The target is a phage protein with this sequence: MTRRTITLTIADKDFDFTLGAPEVTKYFNAMTQTNKIAPAHNLLSTSVKADQRDDLKLYLVNPVTVIQIAGALLEEFSPDVEITVKKPSDTPSA

The starting binder is a nanobody, numbered sequentially along its chain: QVQLVETGGGLVQPGGSLKLSCAASGSISSKYSMGWYRQAPGKQRELVATMLGGMPLNSEDSVKGRFTISRDNAKNTVYLQMNSLKPEDTAVYYCNAFRLRNVYDDYWGQGTQVTVSS

Predicted complex (target, then binder):
Amino acid sequence: MTRRTITLTIADKDFDFTLGAPEVTKYFNAMTQTNKIAPAHNLLSTSVKADQRDDLKLYLVNPVTVIQIAGALLEEFSPDVEITVKKPSDTPSA
Amino acid sequence: QVQLVETGGGLVQPGGSLKLSCAASGSISSKYSMGWYRQAPGKQRELVATMLGGMPLNSEDSVKGRFTISRDNAKNTVYLQMNSLKPEDTAVYYCNAFRLRNVYDDYWGQGTQVTVSS
């Protein structure tokens, strides 16, 4: 998996994150049952464009926000390779 | 709620193979990372491999090329094919699913023992 740049809009500001499989693998490997915030913080801090790091830190004070931003980044990073047939009966309504 | 059930563990000789299965009893979307961790006696739990959407991620070079994670979305099941097993692979293997936007809302299976011994 090559490196990708993903833009997330946080509080009406765009932040650019560049990451690849090694950074994502490090994130998942660092998580434990009791240590979920620091891996997320590290993922965001090390992948964000360098001149945006200080601005991003303003939004990383709240641990819930840190987790949510990291999750959004990973959702955009994970390509849906099965872009498969859209079966009529497989689409959930809710 | 989602429940995860692991199968396929057991005792195997060095150089052998095992295929672990983890079936989810509920809907698992692309919003989850679903995969395998292991914990050997006296060690911390560590990532083995996970499916992030359709992309496999392997944790360590030591398992790279020997273990293959795959997914059957129709069955909500992930598999871990383990080849060329070594005694150091002996551990309890746990299936796991993390909700990407809230990793505190995660699911773990009961674990399945894999023992690699002569």

All structures and binding effects here are computed predictions, and none has been tested at the bench.

## Round 1: S33M and N58Y

The binder's Ser33, in CDR1, rests against target Phe28, while Asn58 in CDR2 grazes target Thr25. Do S33M and N58Y together make this binder stickier?

No, it is predicted to be far less sticky. The variant has no reliable modeled pose, so contacts cannot explain the drop, and neither replacement can be blamed alone. The starting design remains the parent.

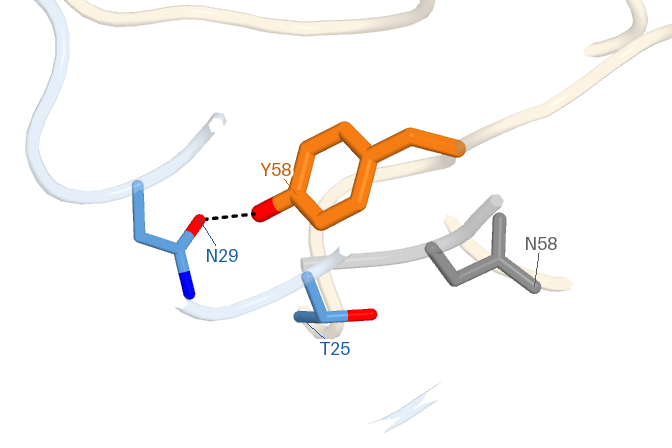
N58Y, with the old side chain in gray, the new one in orange, and target Thr25 and Asn29 in blue. In every panel, a dashed line is a polar contact in that particular model; some don't hold up in repeat predictions, and the text doesn't count them.

## Round 2: D106E

Asp106, in the binder's CDR3, forms a salt bridge with target Lys36. If the budget only covers variants that improve binding, does D106E qualify?

It qualifies: predicted binding goes up. Glutamate keeps the negative charge and the salt bridge, and its extra methylene may let it meet the lysine with less strain. This variant becomes the parent.

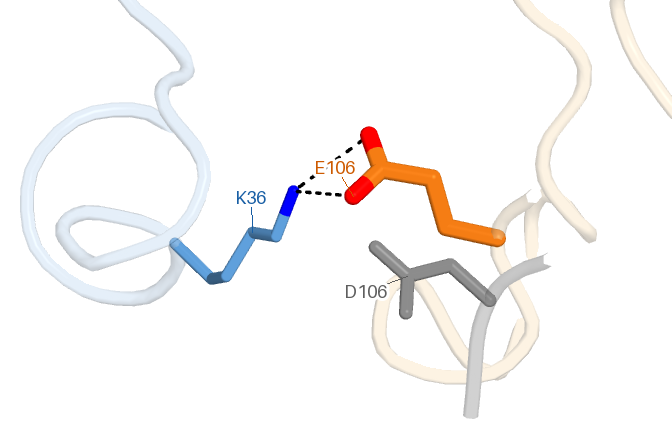
D106E beside target Lys36.

## Round 3: L52A

The binder's Leu52, in CDR2, nestles against target Phe28, Leu74, Phe77 and Ser78. What happens to binding if we go with L52A?

Predicted binding gets weaker. Alanine reaches only Phe28, probably leaving this largely hydrophobic patch poorly covered. The parent keeps its leucine.

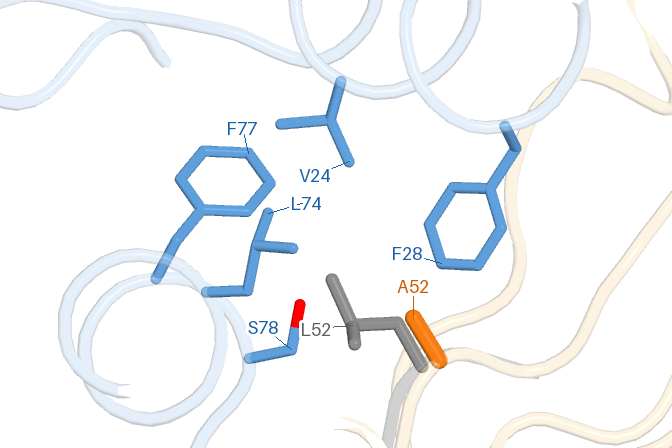
L52A among target Val24, Phe28, Leu74, Phe77 and Ser78.

## Round 4: V103M

Val103, in the binder's CDR3, touches target Met31, Lys36 and Ile67. Is the V103M variant going to bind worse?

Yes, it is expected to. Methionine keeps Met31 and Ile67 but trades Lys36 for target Tyr27. A long, flexible chain may fit this spot less neatly than compact valine, which stays.

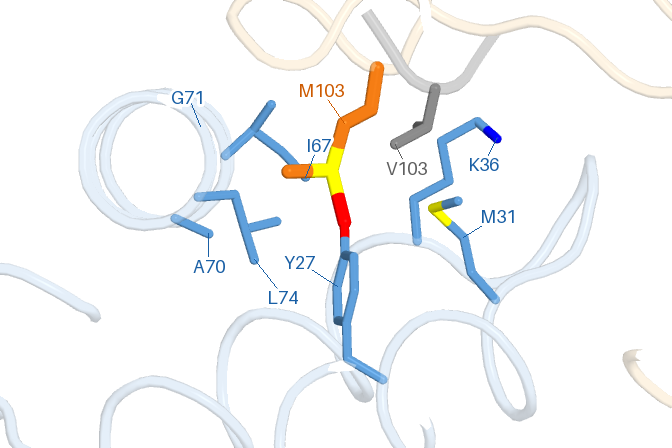
V103M with nearby target residues, including Tyr27, Met31, Lys36 and Ile67.

## Round 5: V103I

V103I adds a single carbon to the same binder valine, which sits against target Met31, Lys36 and Ile67. What is the consequence for binding?

Reduced binding is the prediction. Isoleucine touches the same residues, so the contacts alone don't explain it. Taken with methionine, it suggests there is little room here for a larger side chain. The parent is unchanged.

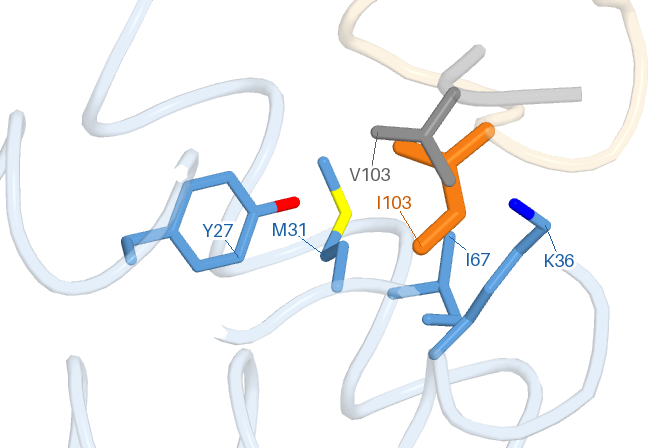
V103I beside target Tyr27, Met31, Lys36 and Ile67.

## Round 6: N58I

The binder's Asn58 makes only glancing contact with target Thr25. Does N58I make the nanobody stickier?

Yes, it is predicted to be stickier, although isoleucine has no lasting contact with the target. Nearby, binder Met55 gains target Met1 and Ser78, and binder Leu57 also reaches Met1, while binder Leu47 stops packing against target Asn29. The benefit may be indirect, through how CDR2 settles. N58I joins D106E in the parent.

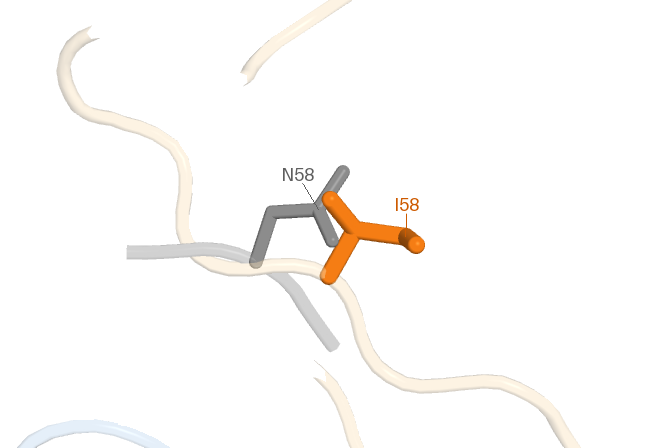
N58I, with no target residue close enough to be drawn.

## Round 7: R101K

Arg101, in the binder's CDR3, lies along target Gly71, Ala72 and Glu75, forming a salt bridge with the glutamate. Does R101K earn a place in a budget reserved for improvements?

It doesn't: predicted binding is about flat. Lysine preserves those contacts and the salt bridge, though binder Leu57 loses target Phe28. Either positive side chain seems to serve, and the parent keeps arginine.

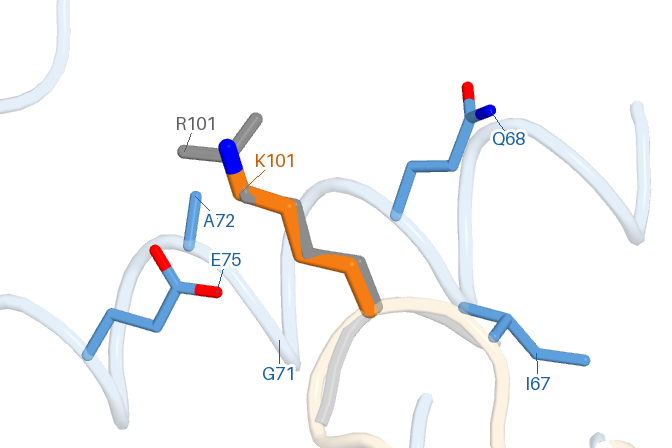
R101K with target residues including Gly71, Ala72 and Glu75.

## Round 8: L52F and L100Y

In the current parent, Leu52 touches target Phe28, Phe77 and Ser78, and CDR3's Leu100 touches target Leu74 and Glu75. What happens if we go with both L52F and L100Y?

Modeled binding gets much weaker. Binder Phe52 adds target Val24, Leu74 and Pro79, but binder Tyr100 only skims target Phe28 and Gly71, and binder Met55 loses Phe77 and Ser78. The two rings may crowd the interface, though their effects cannot be separated. Both leucines stay.

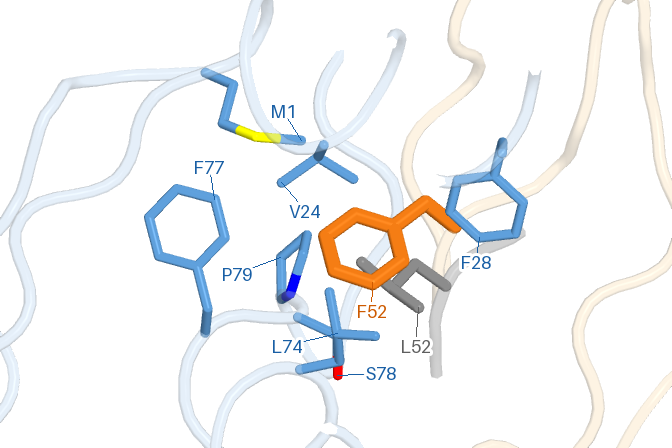
L52F with target residues including Val24, Phe28, Leu74, Phe77 and Pro79.

## Round 9: K31P and L57R

The binder's Lys31, in CDR1, just brushes target Glu75, while Leu57 in CDR2 sits against target Met1, Ala21, Val24 and Phe28. Is a variant with K31P and L57R going to bind worse?

Yes, far worse, according to the prediction. Binder Pro31 scarcely meets target Asp80, and Arg57 keeps only Ala21 of the leucine's partners. A charge on that greasy surface is a plausible cause, but proline could also disturb CDR1. Neither is kept.

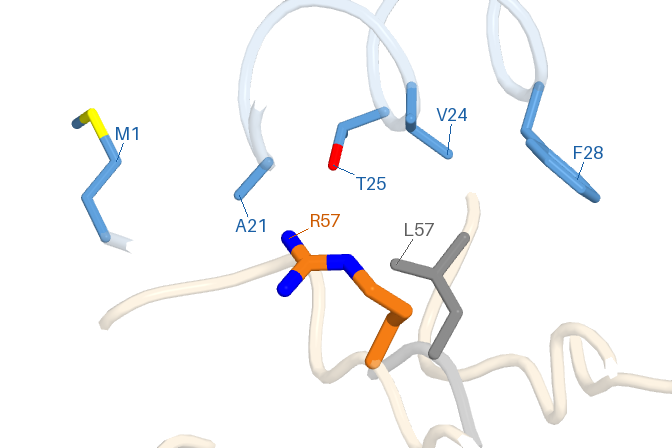
L57R near target Met1, Ala21, Val24, Thr25 and Phe28.

## Round 10: S33F

The binder's small Ser33 lies against target Phe28. How would we sum up the effect of S33F?

Predicted binding is sharply reduced. The new ring touches target Phe28 and Leu74, but the nanobody shifts. Despite new contacts through CDR3, framework residues Tyr37 and Leu47 lose their hydrogen bonds to target Phe28 and Asn29, respectively. The ring is probably too bulky for the original fit, and serine stays.

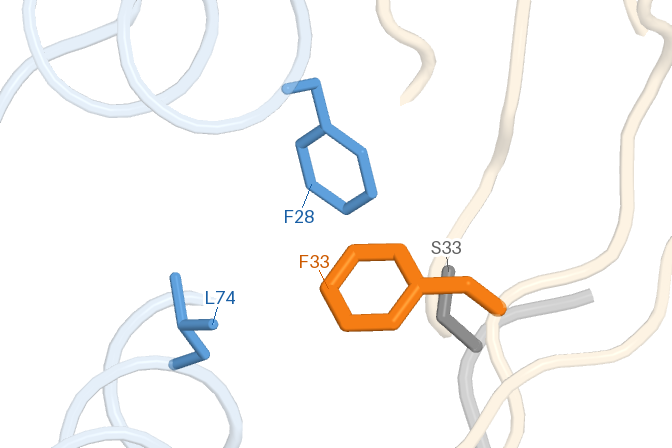
S33F beside target Phe28 and Leu74.

## Round 11: N102P

Asn102, in the binder's CDR3, has only a faint contact with target Ile67. Does N102P make the binder stickier?

No, it is computed to be much less sticky. A backbone hydrogen bond to target Gln68 appears, but the pose changes: binder Leu100 moves from target Leu74 to Ile67 and Ala70, and binder Met55 and Leu57 let go of target Met1. Proline's restricted backbone probably reshapes the loop. The parent stands.

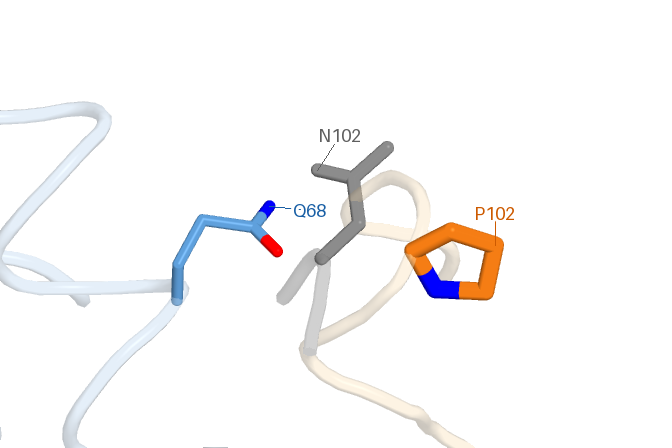
N102P near target Gln68, with the old binder laid onto the new pose.

## Round 12: L57R

Binder Leu57 covers the nonpolar target residues Met1, Ala21, Val24 and Phe28. If we can only afford better binders, does L57R alone qualify?

It doesn't: predicted binding falls steeply. Arginine merely grazes target Met1, Val24 and Phe77, and binder Leu47 loses target Thr25 and its hydrogen bond to Asn29. So this replacement is damaging even without K31P, probably because a charged group suits the patch poorly. It is dropped.

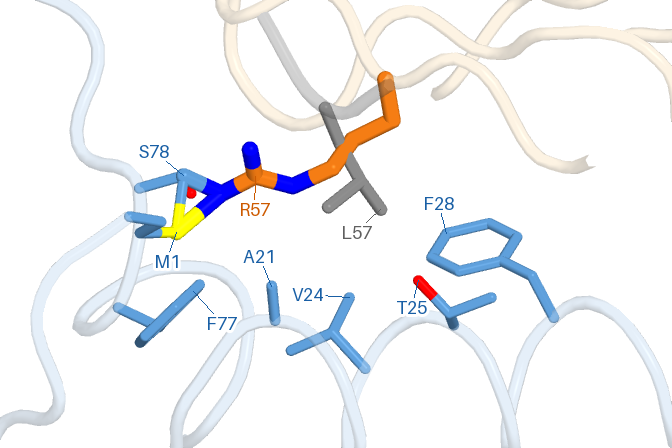
L57R with target residues including Met1, Ala21, Val24, Phe28 and Phe77.

## Round 13: P56K

Pro56, in the binder's CDR2, hardly reaches target Met1. What happens to binding with P56K?

It is predicted to weaken. Lysine finds no stable partner, while binder Leu52 loses target Phe77 and binder Leu57 loses Met1. Proline may matter because it holds the loop that presents these leucines, and it stays in the parent.

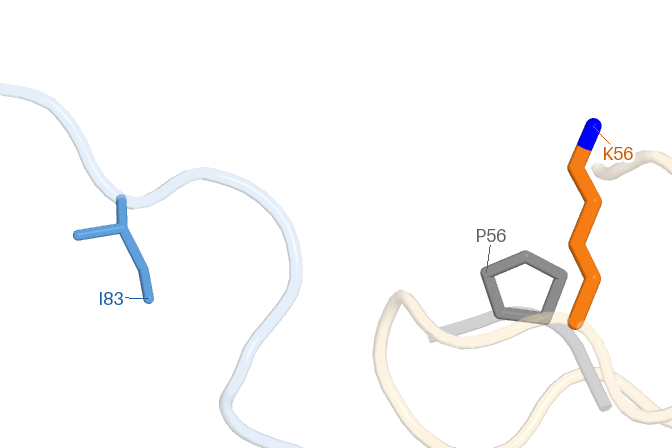
P56K with target Ile83.

## Round 14: R101I

Binder Arg101 touches target Gly71 and Ala72 and pairs with the charge of Glu75. Will the R101I variant bind worse?

Yes, modeled binding is worse. Isoleucine keeps Gly71 and Ala72 but loses Glu75 and the salt bridge. Binder Leu57 also loses target Phe28, but that happened with lysine at no clear cost, so the missing charge is the likelier cause. Arginine stays.

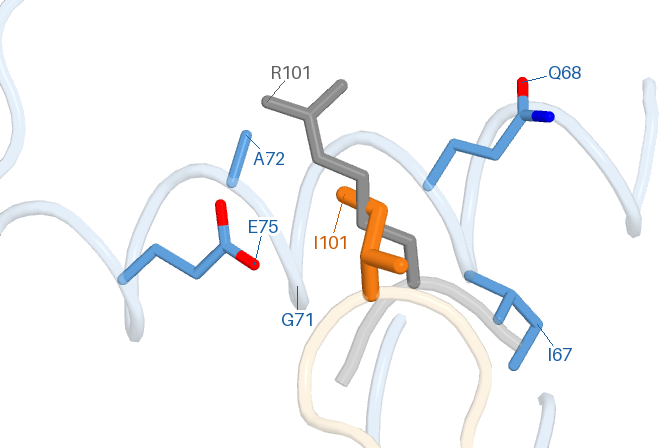
R101I with target residues including Gly71, Ala72 and Glu75.

## Round 15: L52Q

L52Q puts a polar amide where binder Leu52 meets target Phe28, Phe77 and Ser78. What does that mean for binding?

Greatly reduced binding is expected. Glutamine holds Phe28 and Ser78 but loses Phe77, and binder Leu47 gives up contacts with target Thr25 and Asn29. New CDR3 contacts don't make up the difference. Burying an amide against aromatic rings is probably costly, and the parent retains leucine.

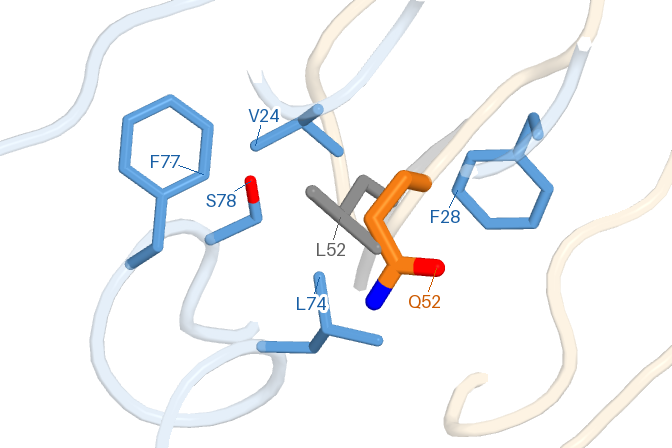
L52Q among target Val24, Phe28, Leu74, Phe77 and Ser78.

## Round 16: L57G

L57G removes the binder side chain that touches target Met1, Ala21, Val24 and Phe28. Does it make the nanobody stickier?

No, it is predicted to be far less sticky. Glycine makes no consistent contact, and binder Tyr37, Leu47 and Leu52 lose interactions too. Lost hydrophobic packing and a floppier loop may both contribute. Leu57 stays.

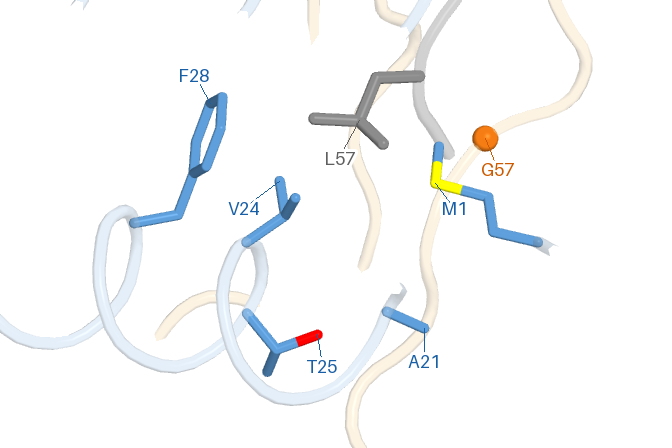
L57G near target Met1, Ala21, Val24, Thr25 and Phe28.

## Round 17: M55A and V103P

The binder's Met55, in CDR2, touches target Met1, Phe77 and Ser78, while its Val103 touches target Met31, Lys36 and Ile67. On an improvements-only budget, does M55A with V103P qualify?

It qualifies: predicted binding rises. Ala55 keeps only Ser78, and Pro103 keeps all of valine's partners. Binder Tyr37 loses its hydrogen bond to target Phe28, and binder Leu57 slips off that residue, so the contacts don't explain the gain. Compact proline may steady CDR3, but neither replacement is tested alone. Both enter the parent.

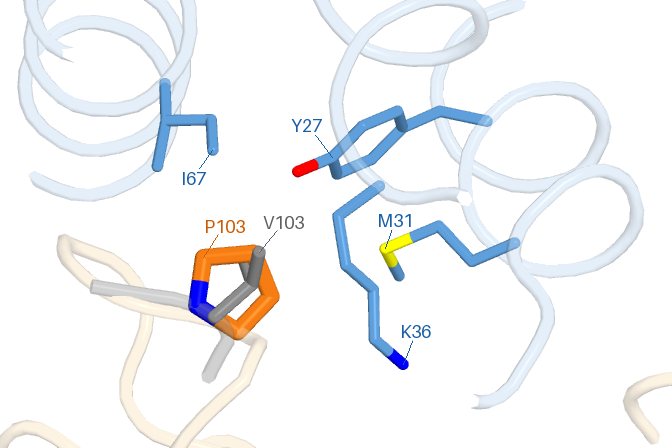
V103P beside target Tyr27, Met31, Lys36 and Ile67.

## Round 18: L100G

Binder Leu100 leans on target Leu74 and Glu75. What happens if we go with L100G?

Predicted binding gets weaker. Glycine only brushes target Tyr27, Ile67 and Gly71. Although some contacts appear elsewhere, binder Pro103 loses target Met31 and binder Tyr104 loses Ile67. Leucine probably both covers the target helix and supports its own loop, and it is retained.

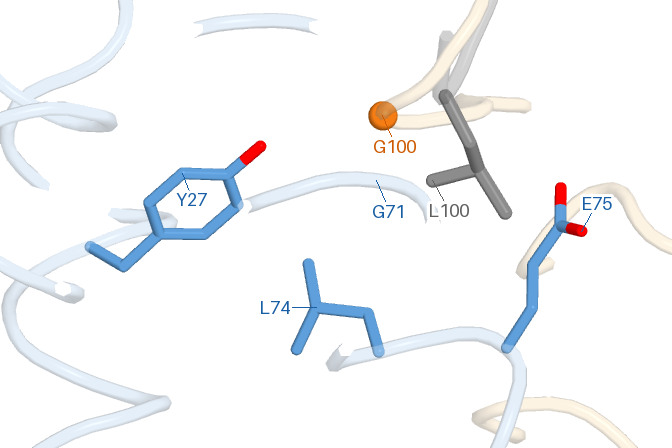
L100G near target Tyr27, Gly71, Leu74 and Glu75.

## What this target wants

The best design comes from round 17. It carries M55A, N58I, V103P and D106E, has a confidently modeled interface, and is predicted to bind far better than the start.

Its sequence is: QVQLVETGGGLVQPGGSLKLSCAASGSISSKYSMGWYRQAPGKQRELVATMLGGAPLISEDSVKGRFTISRDNAKNTVYLQMNSLKPEDTAVYYCNAFRLRNPYDEYWGQGTQVTVSS

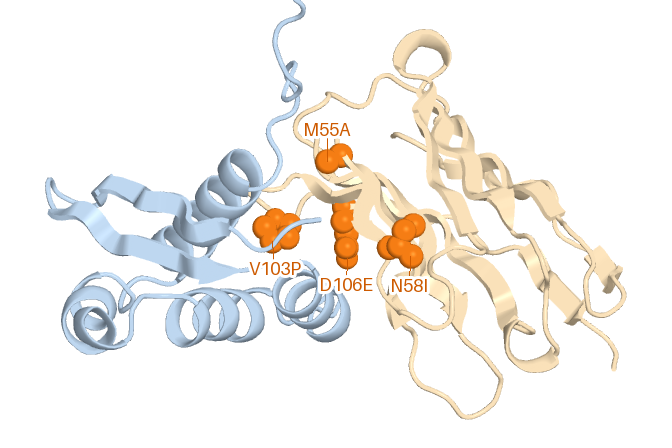
The final complex, with the target in pale blue, the binder in pale orange, and side chains that differ from the start as orange spheres.

The predictions favor a closely fitted, largely hydrophobic interface around target Phe28, which is surrounded by binder Ser33, Tyr37, Leu47, Thr50, Leu52 and Phe98. Leucine is the preferred side chain among those tried at binder positions 52, 57 and 100, where it covers target Phe77, Val24 and Leu74, respectively. Binder position 33 does best small, and 103 compact: valine, or proline when paired with Ala55.

They also favor complementary charges, with arginine or lysine at binder position 101 for target Glu75, and glutamate at 106 for target Lys36. The binder's Pro56, Ile58 and Asn102 are favored despite little direct contact, perhaps for the loop shapes they support.

The changes to avoid in the binder, by these predictions, are shrinking the three leucines, putting polar or charged groups at 52 or 57, adding bulk at 33 or 103, introducing aromatic rings at 52 and 100 together, removing the charge at 101, and placing proline at 102.